# Side-chain swaps in a minibinder against RsfS

The target was the bacterial ribosomal silencing factor RsfS.

Target sequence: MTKPKKTSAKAVAAAKTAKLTRRLLPPALKAAIEASLNKKAEDVVVLDLRAAVTFTEFFLIMTGLNVRQTGALAEAIEHDLKAMNLRPIGMEGAARGEWILMDYGWFIVHIFSPASRDYYALERLWSDAPSLMV

Starting binder: MDKKEQASRLLEFIERELESSGMIELFAAFQELMDSPSPKNIEKAKKLIEEFKKDVPESKLYVFKIVLKILKED

Predicted complex (target, then binder):
């Protein structure tokens, strides 16, 4: 039985100052990172949002050089996570490929073209969140 | 980039990817919130997000929730 936990002030402070390490990430996130790197994703970042928002726990953010590569990244992640019995709850933006959002519930994958990543500046909203540059 | 400009850019993404008929009222409420970020309009946007959860996949609502976070800055 999974219950929401009461977040203490000490736990929130620790989350703000704690560094993420790749070794300690949940297996699904590690698999998504591996798939991304195998397809030459650039500037791969994990944001720990557990103290900042309630609708998800992590963002996995990356850049594909062009819309063909953003599509290939999405396909590779989906393929490798499917082998772990994980499928996206939803996917947005795949048709245009400039910003692809893959919703896995407790984490969300964001795949941007270079120009779109700068344009939307999504990461700036959580500058205080623990992060890992892969 | 100021937060209002960022919210505007995120609404462009919503419009391009979510312009289909099922979300016109929600999008309009967010345009109104952009024009007048009042507590009344914030509550209206929050209520409409909750109402639309019944009709649309959660993935379509995440960017609206991000815009709401930006516009609630105070």
């Amino acid at each position: 039985m999974t219950k929401p936990k009461k977040t203490s002030a000490k736990a929130v402070a620790a989350a703000k100052t704690a560094k993420l390490t790749r070794r300690l990430l949940p297996p699904a996130l590690k698999a998504a990172i591996e798939a991304s790197l195998n397809k030459k994703a650039e500037d791969v970042v994990v944001l720990d949002l557990r103290a900042a928002v309630t609708f998800t726990e992590f963002f996995l953010i990356m850049t594909g050089l062009n819309v063909r590569q953003t599509g290939a990244l999405a396909e590779a992640i989906e393929h490798d996570l499917k082998a772990m019995n994980l499928r996206p709850i939803g996917m947005e933006g795949a048709a245009r490929g400039e910003w692809i959002l893959m919703d896995y519930g407790w984490f969300i994958v964001h795949i941007f073209s270079p120009a779109s990543r700068d344009y939307y500046a999504l990461e700036r909203l959580w500058s205080d969140a623990p992060s890992l540059m892969v | 980039m100021d937060k209002k400009e960022q919210a505007s850019r995120l609404l462009e993404f919503i419009e391009r990817e979510l312009e289909s008929s099922g979300m016109i009222e929600l999008f309009a409420a967010f345009q109104e919130l952009m024009d007048s970020p009042s507590p009344k309009n914030i509550e209206k946007a929050k209520k409409l997000i909750e109402e639309f959860k019944k009709d649309v996949p959660e993935s379509k609502l995440y960017v609206f929730k991000i815009v709401l976070k930006i516009l609630k800055e105070d």

Every structure and binding outcome here was predicted by computation, and none was measured.

1. The binder's Asp55 to Glu in helix 3 and Lys65 to Gln in helix 4 were together computed to be favorable. Position 55 made no lasting contact in either form. Lys65 had only grazed the target's Phe55, whereas Gln65 packed against it, perhaps because a neutral amide is easier to bury than a charge. This design became the template, the best so far and the base for further swaps.

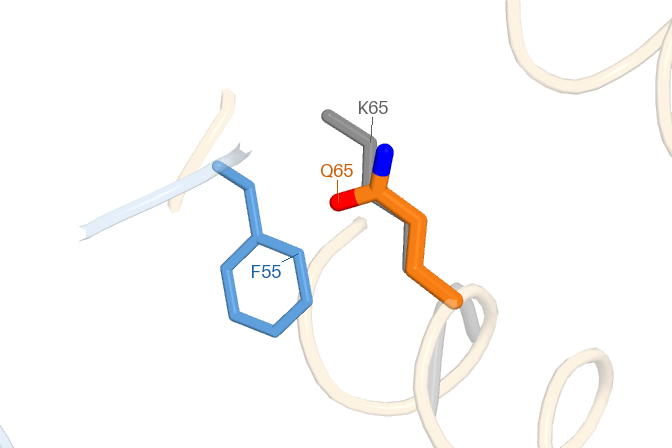
Lys65 to Gln beside the target's Phe55, with the old side chain gray, the new one orange and the target blue. Each close-up shows one of several predicted models, with close polar atoms joined by dashes; the text counts only contacts that most of the models share.

2. With Arg9 to Leu and Glu12 to Phe in helix 1, Arg16 to Phe in the following loop and Val63 to Ile in helix 4, computed binding went down sharply. The binder could not be placed reliably. In the template, Arg9 and Glu12 had both hydrogen-bonded to the target's Tyr119, which their hydrophobic replacements could not do, though no single swap could be blamed.

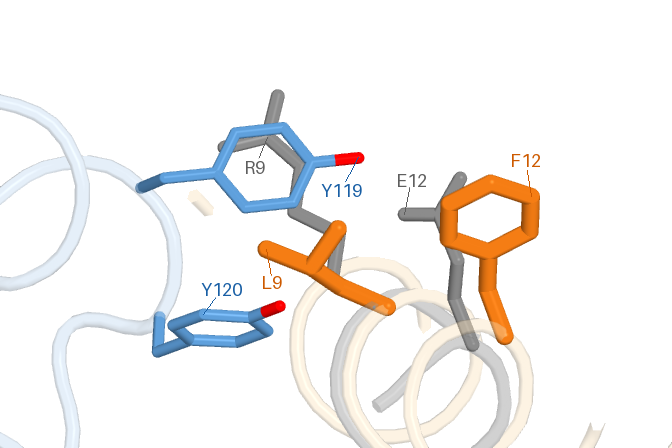
Arg9 to Leu and Glu12 to Phe, overlaid on the template's pose beside the target's Tyr119 and Tyr120.

3. Pairing Glu12 to Ile with Ile70 to Tyr in helix 4 made the modelled interaction much weaker, leaving no trustworthy arrangement of the complex. Isoleucine lacked the polar group that had bonded to the target's Tyr119, and tyrosine may have been too bulky where Ile70 had rested on the target's Leu125.

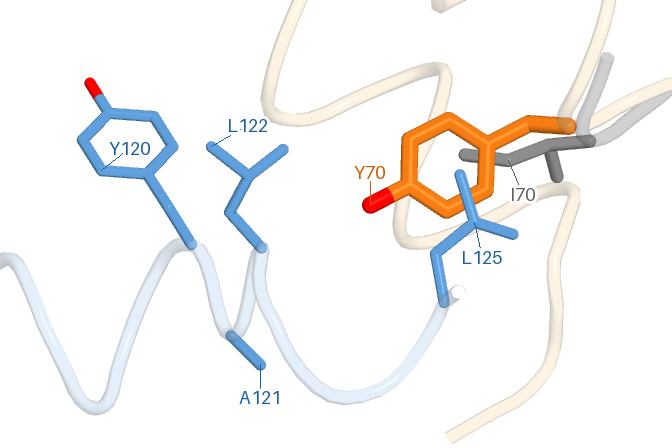
Ile70 to Tyr near the target's Leu122 and Leu125.

4. Glu12 to Lys and Phe13 to Met in helix 1, with Arg16 to Ser and Leu18 to Asn in the loop, were computed to be strongly unfavorable. Phe13 had packed against the target's Trp99 and Tyr120; methionine kept Trp99 and reached Gly93 but lost Tyr120. The other three new side chains held no steady contact, and the binder's Gln6 shifted its hydrogen bonding to the target's Tyr119 backbone. A flexible chain may have substituted poorly for a ring among aromatic neighbors.

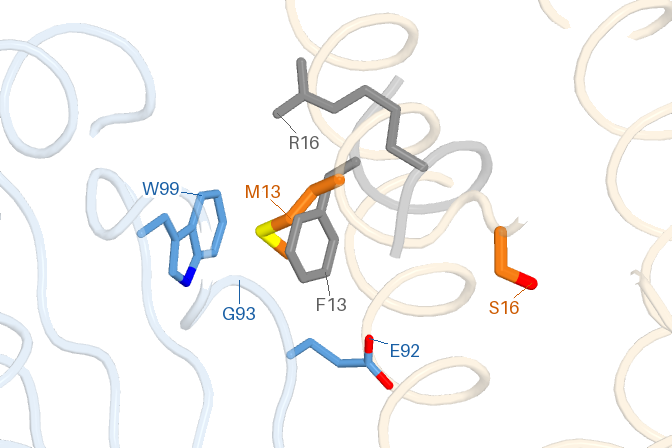
Phe13 to Met and Arg16 to Ser near the target's Glu92, Gly93 and Trp99, with the template overlaid on the new pose.

5. After Leu10 to Ile in helix 1, Leu33 to Ala in helix 2 and Glu73 to Lys in the tail, the modelled interface deteriorated. Position 10 kept the target's Trp99 but lost Tyr120, position 33 stayed out of contact, and Lys73 only brushed the target's Leu125. Indirect losses may have mattered: the binder's Tyr62 gave up a hydrogen bond to the target's Asp103, and its Val63 left Trp99.

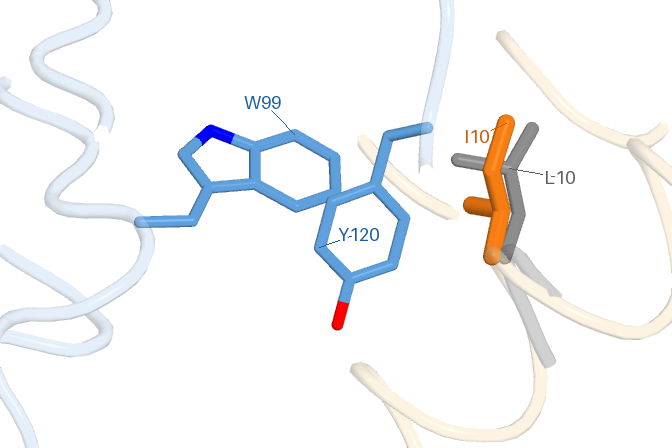
Leu10 to Ile beside the target's Trp99 and Tyr120.

6. This design combined Phe13 to Val with Tyr62 to Gln, Gln65 to Met and Ile66 to Trp in helix 4, and computed binding fell steeply. No dependable pose emerged. The swaps removed two rings, one from the target's Trp99 and Tyr120 and one from its Phe55, Asp103 and Ile108. Tryptophan may also have crowded the spot where Ile66 had met the target's Leu122 and Trp126.

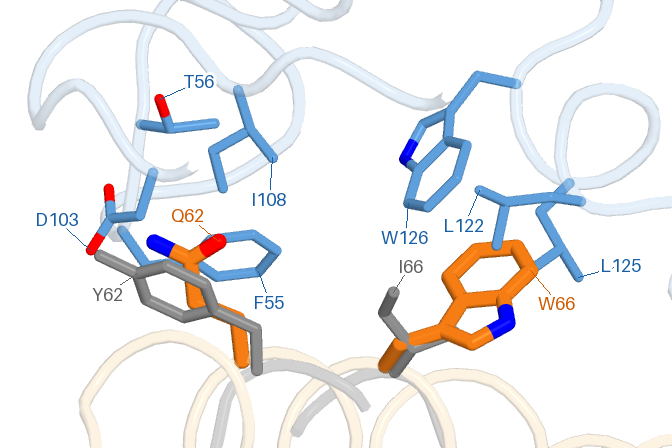
Ile66 to Trp and Tyr62 to Gln, overlaid on the template's pose near the target's Phe55, Asp103, Leu122 and Trp126.

7. With Glu17 to Gln in the loop, Tyr62 to Lys and Ile70 to Val, the modelled interaction got stronger. Lys62 kept tyrosine's packing partners, formed a salt bridge with the target's Asp103 and hydrogen-bonded to the backbone of its Phe55 and Gly105. A hydrocarbon stem with a positive tip plausibly suited this partly greasy, partly acidic site. Gln17 traded a salt bridge with the target's Arg96 for a hydrogen bond to its Gly93 backbone, while Val70 still met the target's Leu125. All three swaps entered the template, their shares unresolved.

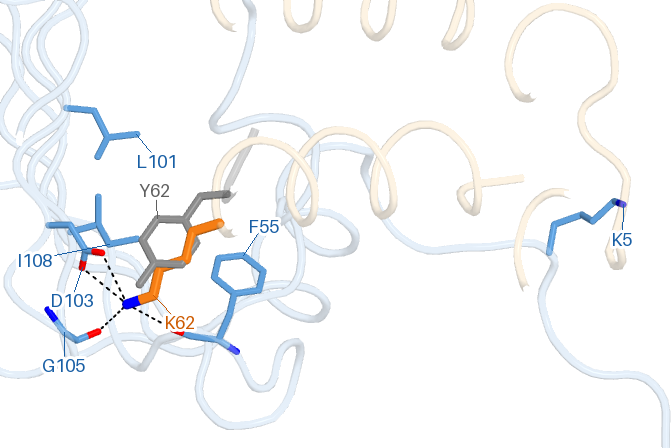
Tyr62 to Lys among the target's Phe55, Asp103, Gly105 and Ile108.

8. Phe13 to Met, together with Glu58 to Asp and Lys62 to Arg in helix 4, was computed to be highly unfavorable. The binder's placement became uncertain. Both helix 4 swaps preserved charge, so shape was a likelier cause: the missing ring at 13, a shorter reach toward the target's Ile89, or a broader cation beside its Asp103.

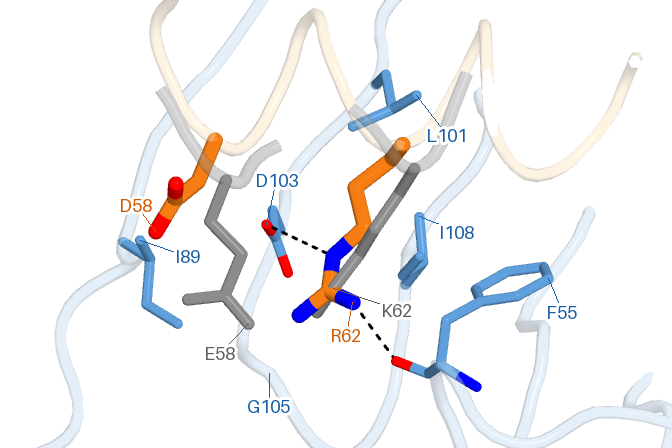
Lys62 to Arg and Glu58 to Asp near the target's Phe55, Ile89 and Asp103.

9. Gln6 to Phe, Arg9 to Leu and Glu12 to Phe in helix 1, plus Glu73 to Leu, sent computed binding far down. The three helix residues had hydrogen-bonded to the target's Tyr119 to Ala121 stretch. The binder now adopted a different pose, with Phe6 against the target's Trp99, Leu101, His110 and Leu122, and Leu9 also on Leu101. The polar side chains had probably helped hold helix 1 in register.

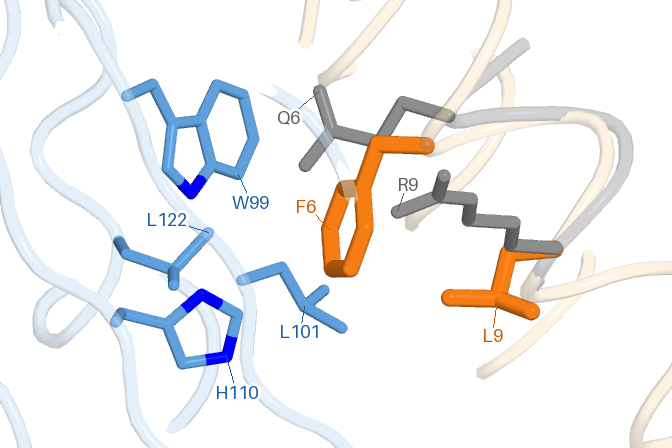
Gln6 to Phe and Arg9 to Leu near the target's Trp99, Leu101, His110 and Leu122, with the template overlaid on the new pose.

10. When Phe13 to Trp, Arg16 to Gly and Leu33 to Ala joined Ser59 to Val in helix 4, the modelled interaction got weaker. Trp13 reached the target's Leu101 but left Gly93, and Gly16 lost arginine's contacts with the target's Arg96 and Tyr120. Val59 packed in serine's place without its hydrogen bond to the target's Glu92. The added packing apparently did not repay these losses.

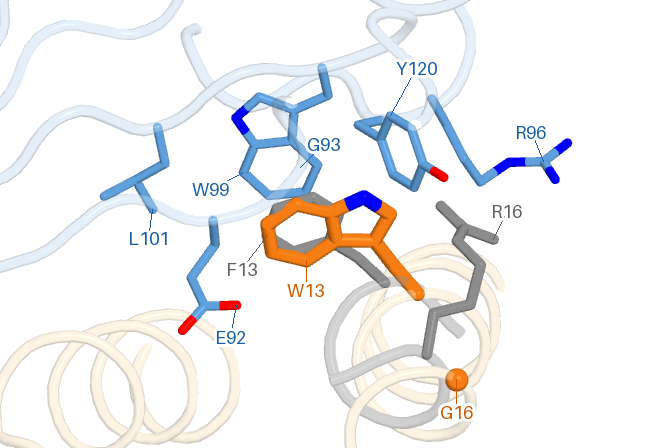
Phe13 to Trp and Arg16 to Gly near the target's Arg96, Trp99, Leu101 and Tyr120.

11. Under Leu10 to Gln, Phe13 to Leu, Arg16 to Glu and, in helix 4, Lys69 to Arg, the modelled interface deteriorated severely. No reliable pose showed whether Glu16 paired with the target's Arg96, or whether Arg69 kept lysine's contact with the target's Trp126. Leu10 and Phe13 had jointly covered the target's Trp99 and Tyr120, so making one polar and the other smaller likely eroded that packing.

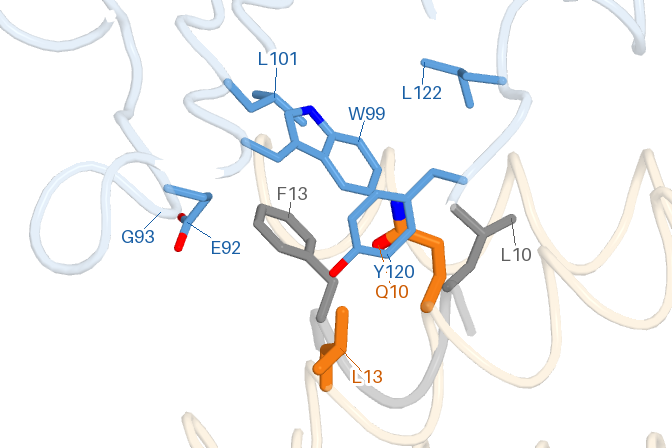
Phe13 to Leu and Leu10 to Gln, overlaid on the template's pose near the target's Trp99 and Tyr120.

12. Arg9 to Pro, Glu58 to Ser and Lys69 to Val left computed binding about the same. Pro9 still packed against the target's Tyr119 and Tyr120, but binder positions 9, 12 and 16 lost their hydrogen bonds to that pair. Ser58 left the target's Ile89 to hydrogen-bond with Asp103, and Val69 kept the target's Trp126. Gains along helix 4 may have offset losses around helix 1. The template was unchanged.

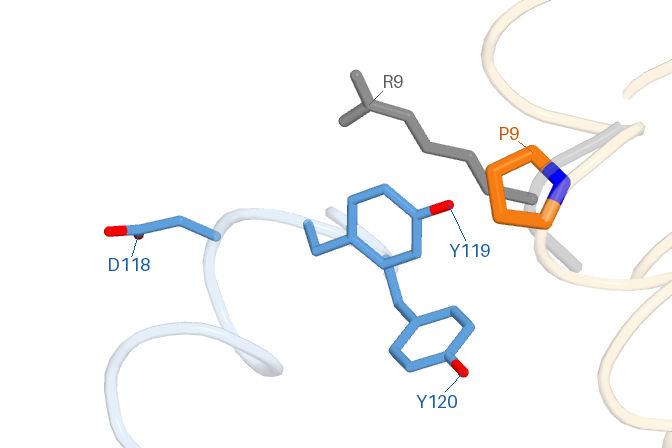
Arg9 to Pro beside the target's Asp118, Tyr119 and Tyr120.

13. A design carrying Arg9 to Lys, Phe13 to Ile and, in helix 4, Lys60 to Phe was computed to be very unfavorable. The binder sat differently, with Lys9 and Ile13 both against the target's Asp103, previously helix 4's territory. Position 60 exchanged its salt bridge with the target's Glu92 for packing against Thr54 and Phe55. Losing that bridge and the ring at 13 may have released the original pose.

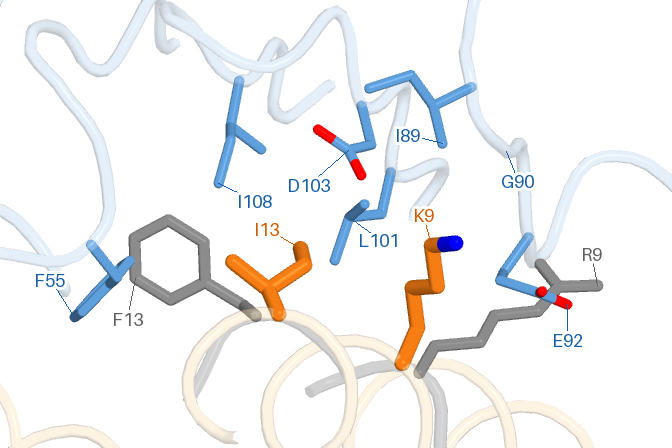
Phe13 to Ile and Arg9 to Lys near the target's Phe55, Glu92 and Asp103, with the template overlaid on the new pose.

14. With Leu10 to Ile, Arg16 to Gln, Glu58 to Ser and Lys69 to Val, computed binding went up. Ile10 kept the target's Trp99 and exchanged Tyr120 for Leu122. Ser58 and the backbone of Ser59 hydrogen-bonded to the target's Asp103, while Val69 met its Leu125 as well as Trp126. Gln16 removed a positive charge beside the target's Arg96, plausibly easing repulsion. No swap was isolated, and both Ile10 and uncharged residues at 16 had also appeared in unfavorable combinations. All four passed into the template.

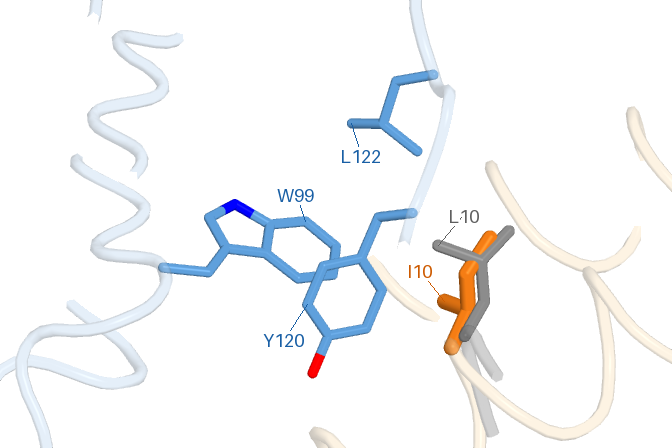
Leu10 to Ile among the target's Trp99, Tyr120 and Leu122.

15. Gln6 to Phe and Ile14 to Met in helix 1, with Gln65 to Asp and Val69 to Ala, weakened the modelled interaction. Phe6 replaced hydrogen bonds to the target's backbone with packing against its Ala121, Arg124 and Leu125. Ala69 lost the target's Leu125 and scarcely reached Trp126. Either loss could have explained the result, whereas Met14 gave up only a marginal contact and Asp65 stayed on the target's Phe55.

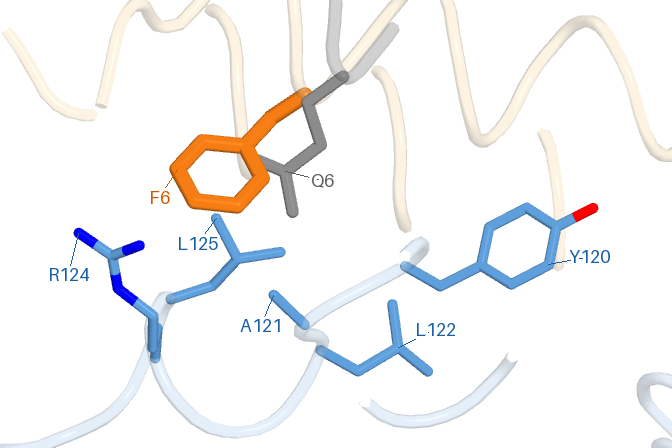
Gln6 to Phe near the target's Tyr120, Ala121, Arg124 and Leu125.

16. Following Gln6 to Phe, Phe13 to Tyr, Gln16 to Asn and Ile66 to Pro, the modelled interface deteriorated greatly. The complex was too uncertain for new contacts to be read. Proline may have distorted helix 4 where Ile66 had lain against the target's Phe55 and Phe59, while Phe6 again lacked glutamine's hydrogen-bonding amide.

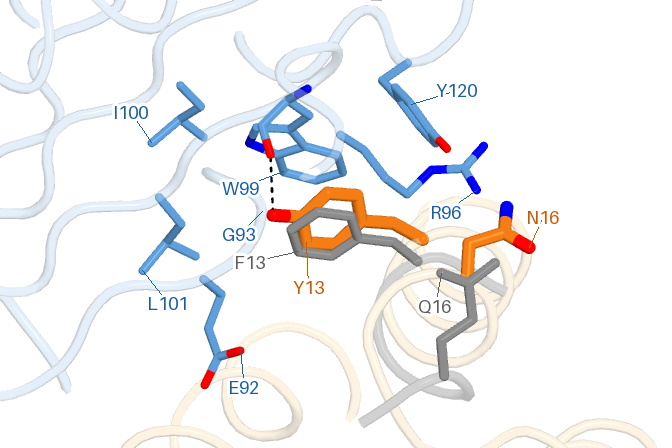
Phe13 to Tyr and Gln16 to Asn near the target's Glu92, Arg96, Trp99 and Tyr120.

17. Ser59 to Ala, with Glu73 to Lys and Asp74 to Asn in the tail, made little difference to computed binding. Ala59 lost serine's hydrogen bonds but nestled against the target's Gly90, Met91 and Glu92, and neither new tail residue held a contact. Smallness may have mattered more than the hydroxyl at position 59. The template was retained.

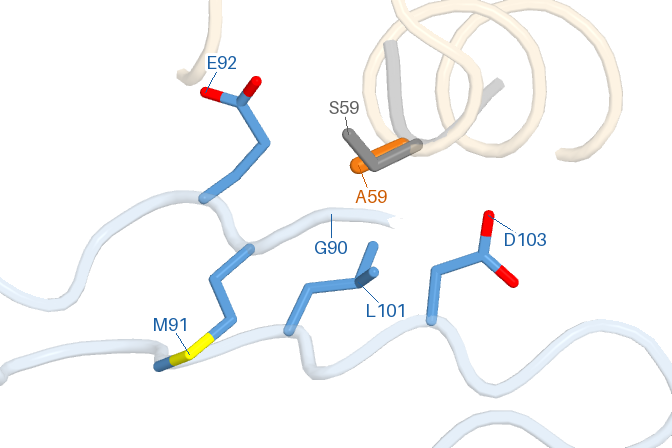
Ser59 to Ala beside the target's Gly90, Met91, Glu92 and Asp103.

18. Arg9 to Phe, Phe13 to Gln and Glu73 to Asn were computed to be unfavorable. Phe9 kept arginine's packing but not its hydrogen bond to the target's Tyr119 backbone. Gln13 touched the target's Trp99 and hydrogen-bonded to Tyr120, yet no longer covered Glu92 and Gly93. Position 73 remained marginal, suggesting that the cost arose in helix 1.

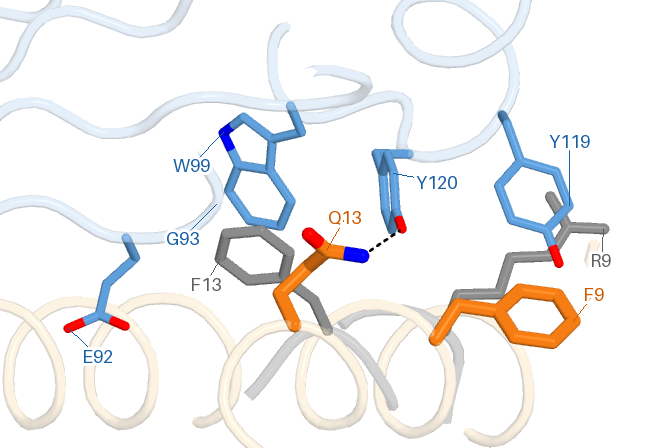
Phe13 to Gln and Arg9 to Phe near the target's Trp99, Tyr119 and Tyr120.

Design 14 was the best overall, with a confidently modelled interface and far stronger computed binding than the start. It accumulated the swaps of designs 1, 7 and 14, giving Ile10, Gln16, Gln17, Glu55, Ser58, Lys62, Gln65, Val69 and Val70.

Final binder: MDKKEQASRILEFIEQQLESSGMIELFAAFQELMDSPSPKNIEKAKKLIEEFKKEVPSSKLKVFQIVLVVLKED

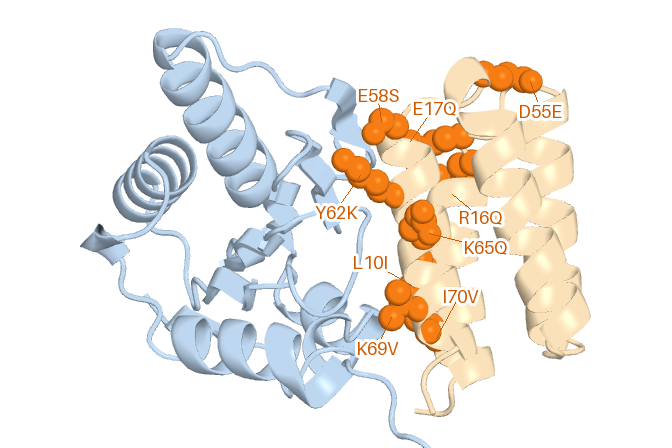
The whole final complex, with the target pale blue, the binder pale orange and side chains that differ from the start as orange spheres.

In the binder's helix 1, the predictions favored Phe13 across the target's Glu92, Gly93, Trp99 and Tyr120, an aliphatic residue at 10 against that same tryptophan, and Gln6 and Arg9 bonding to the target's backbone from Tyr119 to Ala121. Every design that replaced Gln6, Glu12 or Phe13 fared worse, though always with other swaps present. In the loop, neutral Gln16 avoided a like charge beside the target's Arg96.

In helix 4, they favored polar partners for the target's acids: Lys62 and Ser58 for its Asp103, and Lys60 with a small residue at 59 for its Glu92. Farther along, moderately sized side chains covered hydrophobic surface, with Gln65 and Ile66 on the target's Phe55, and Val69 and Val70 over its Leu125 and Trp126 patch. The predictions disfavored combinations that replaced helix 1's hydrogen-bonding residues with large hydrophobic ones, put bulky rings at 60, 66 or 70, or placed proline at 66.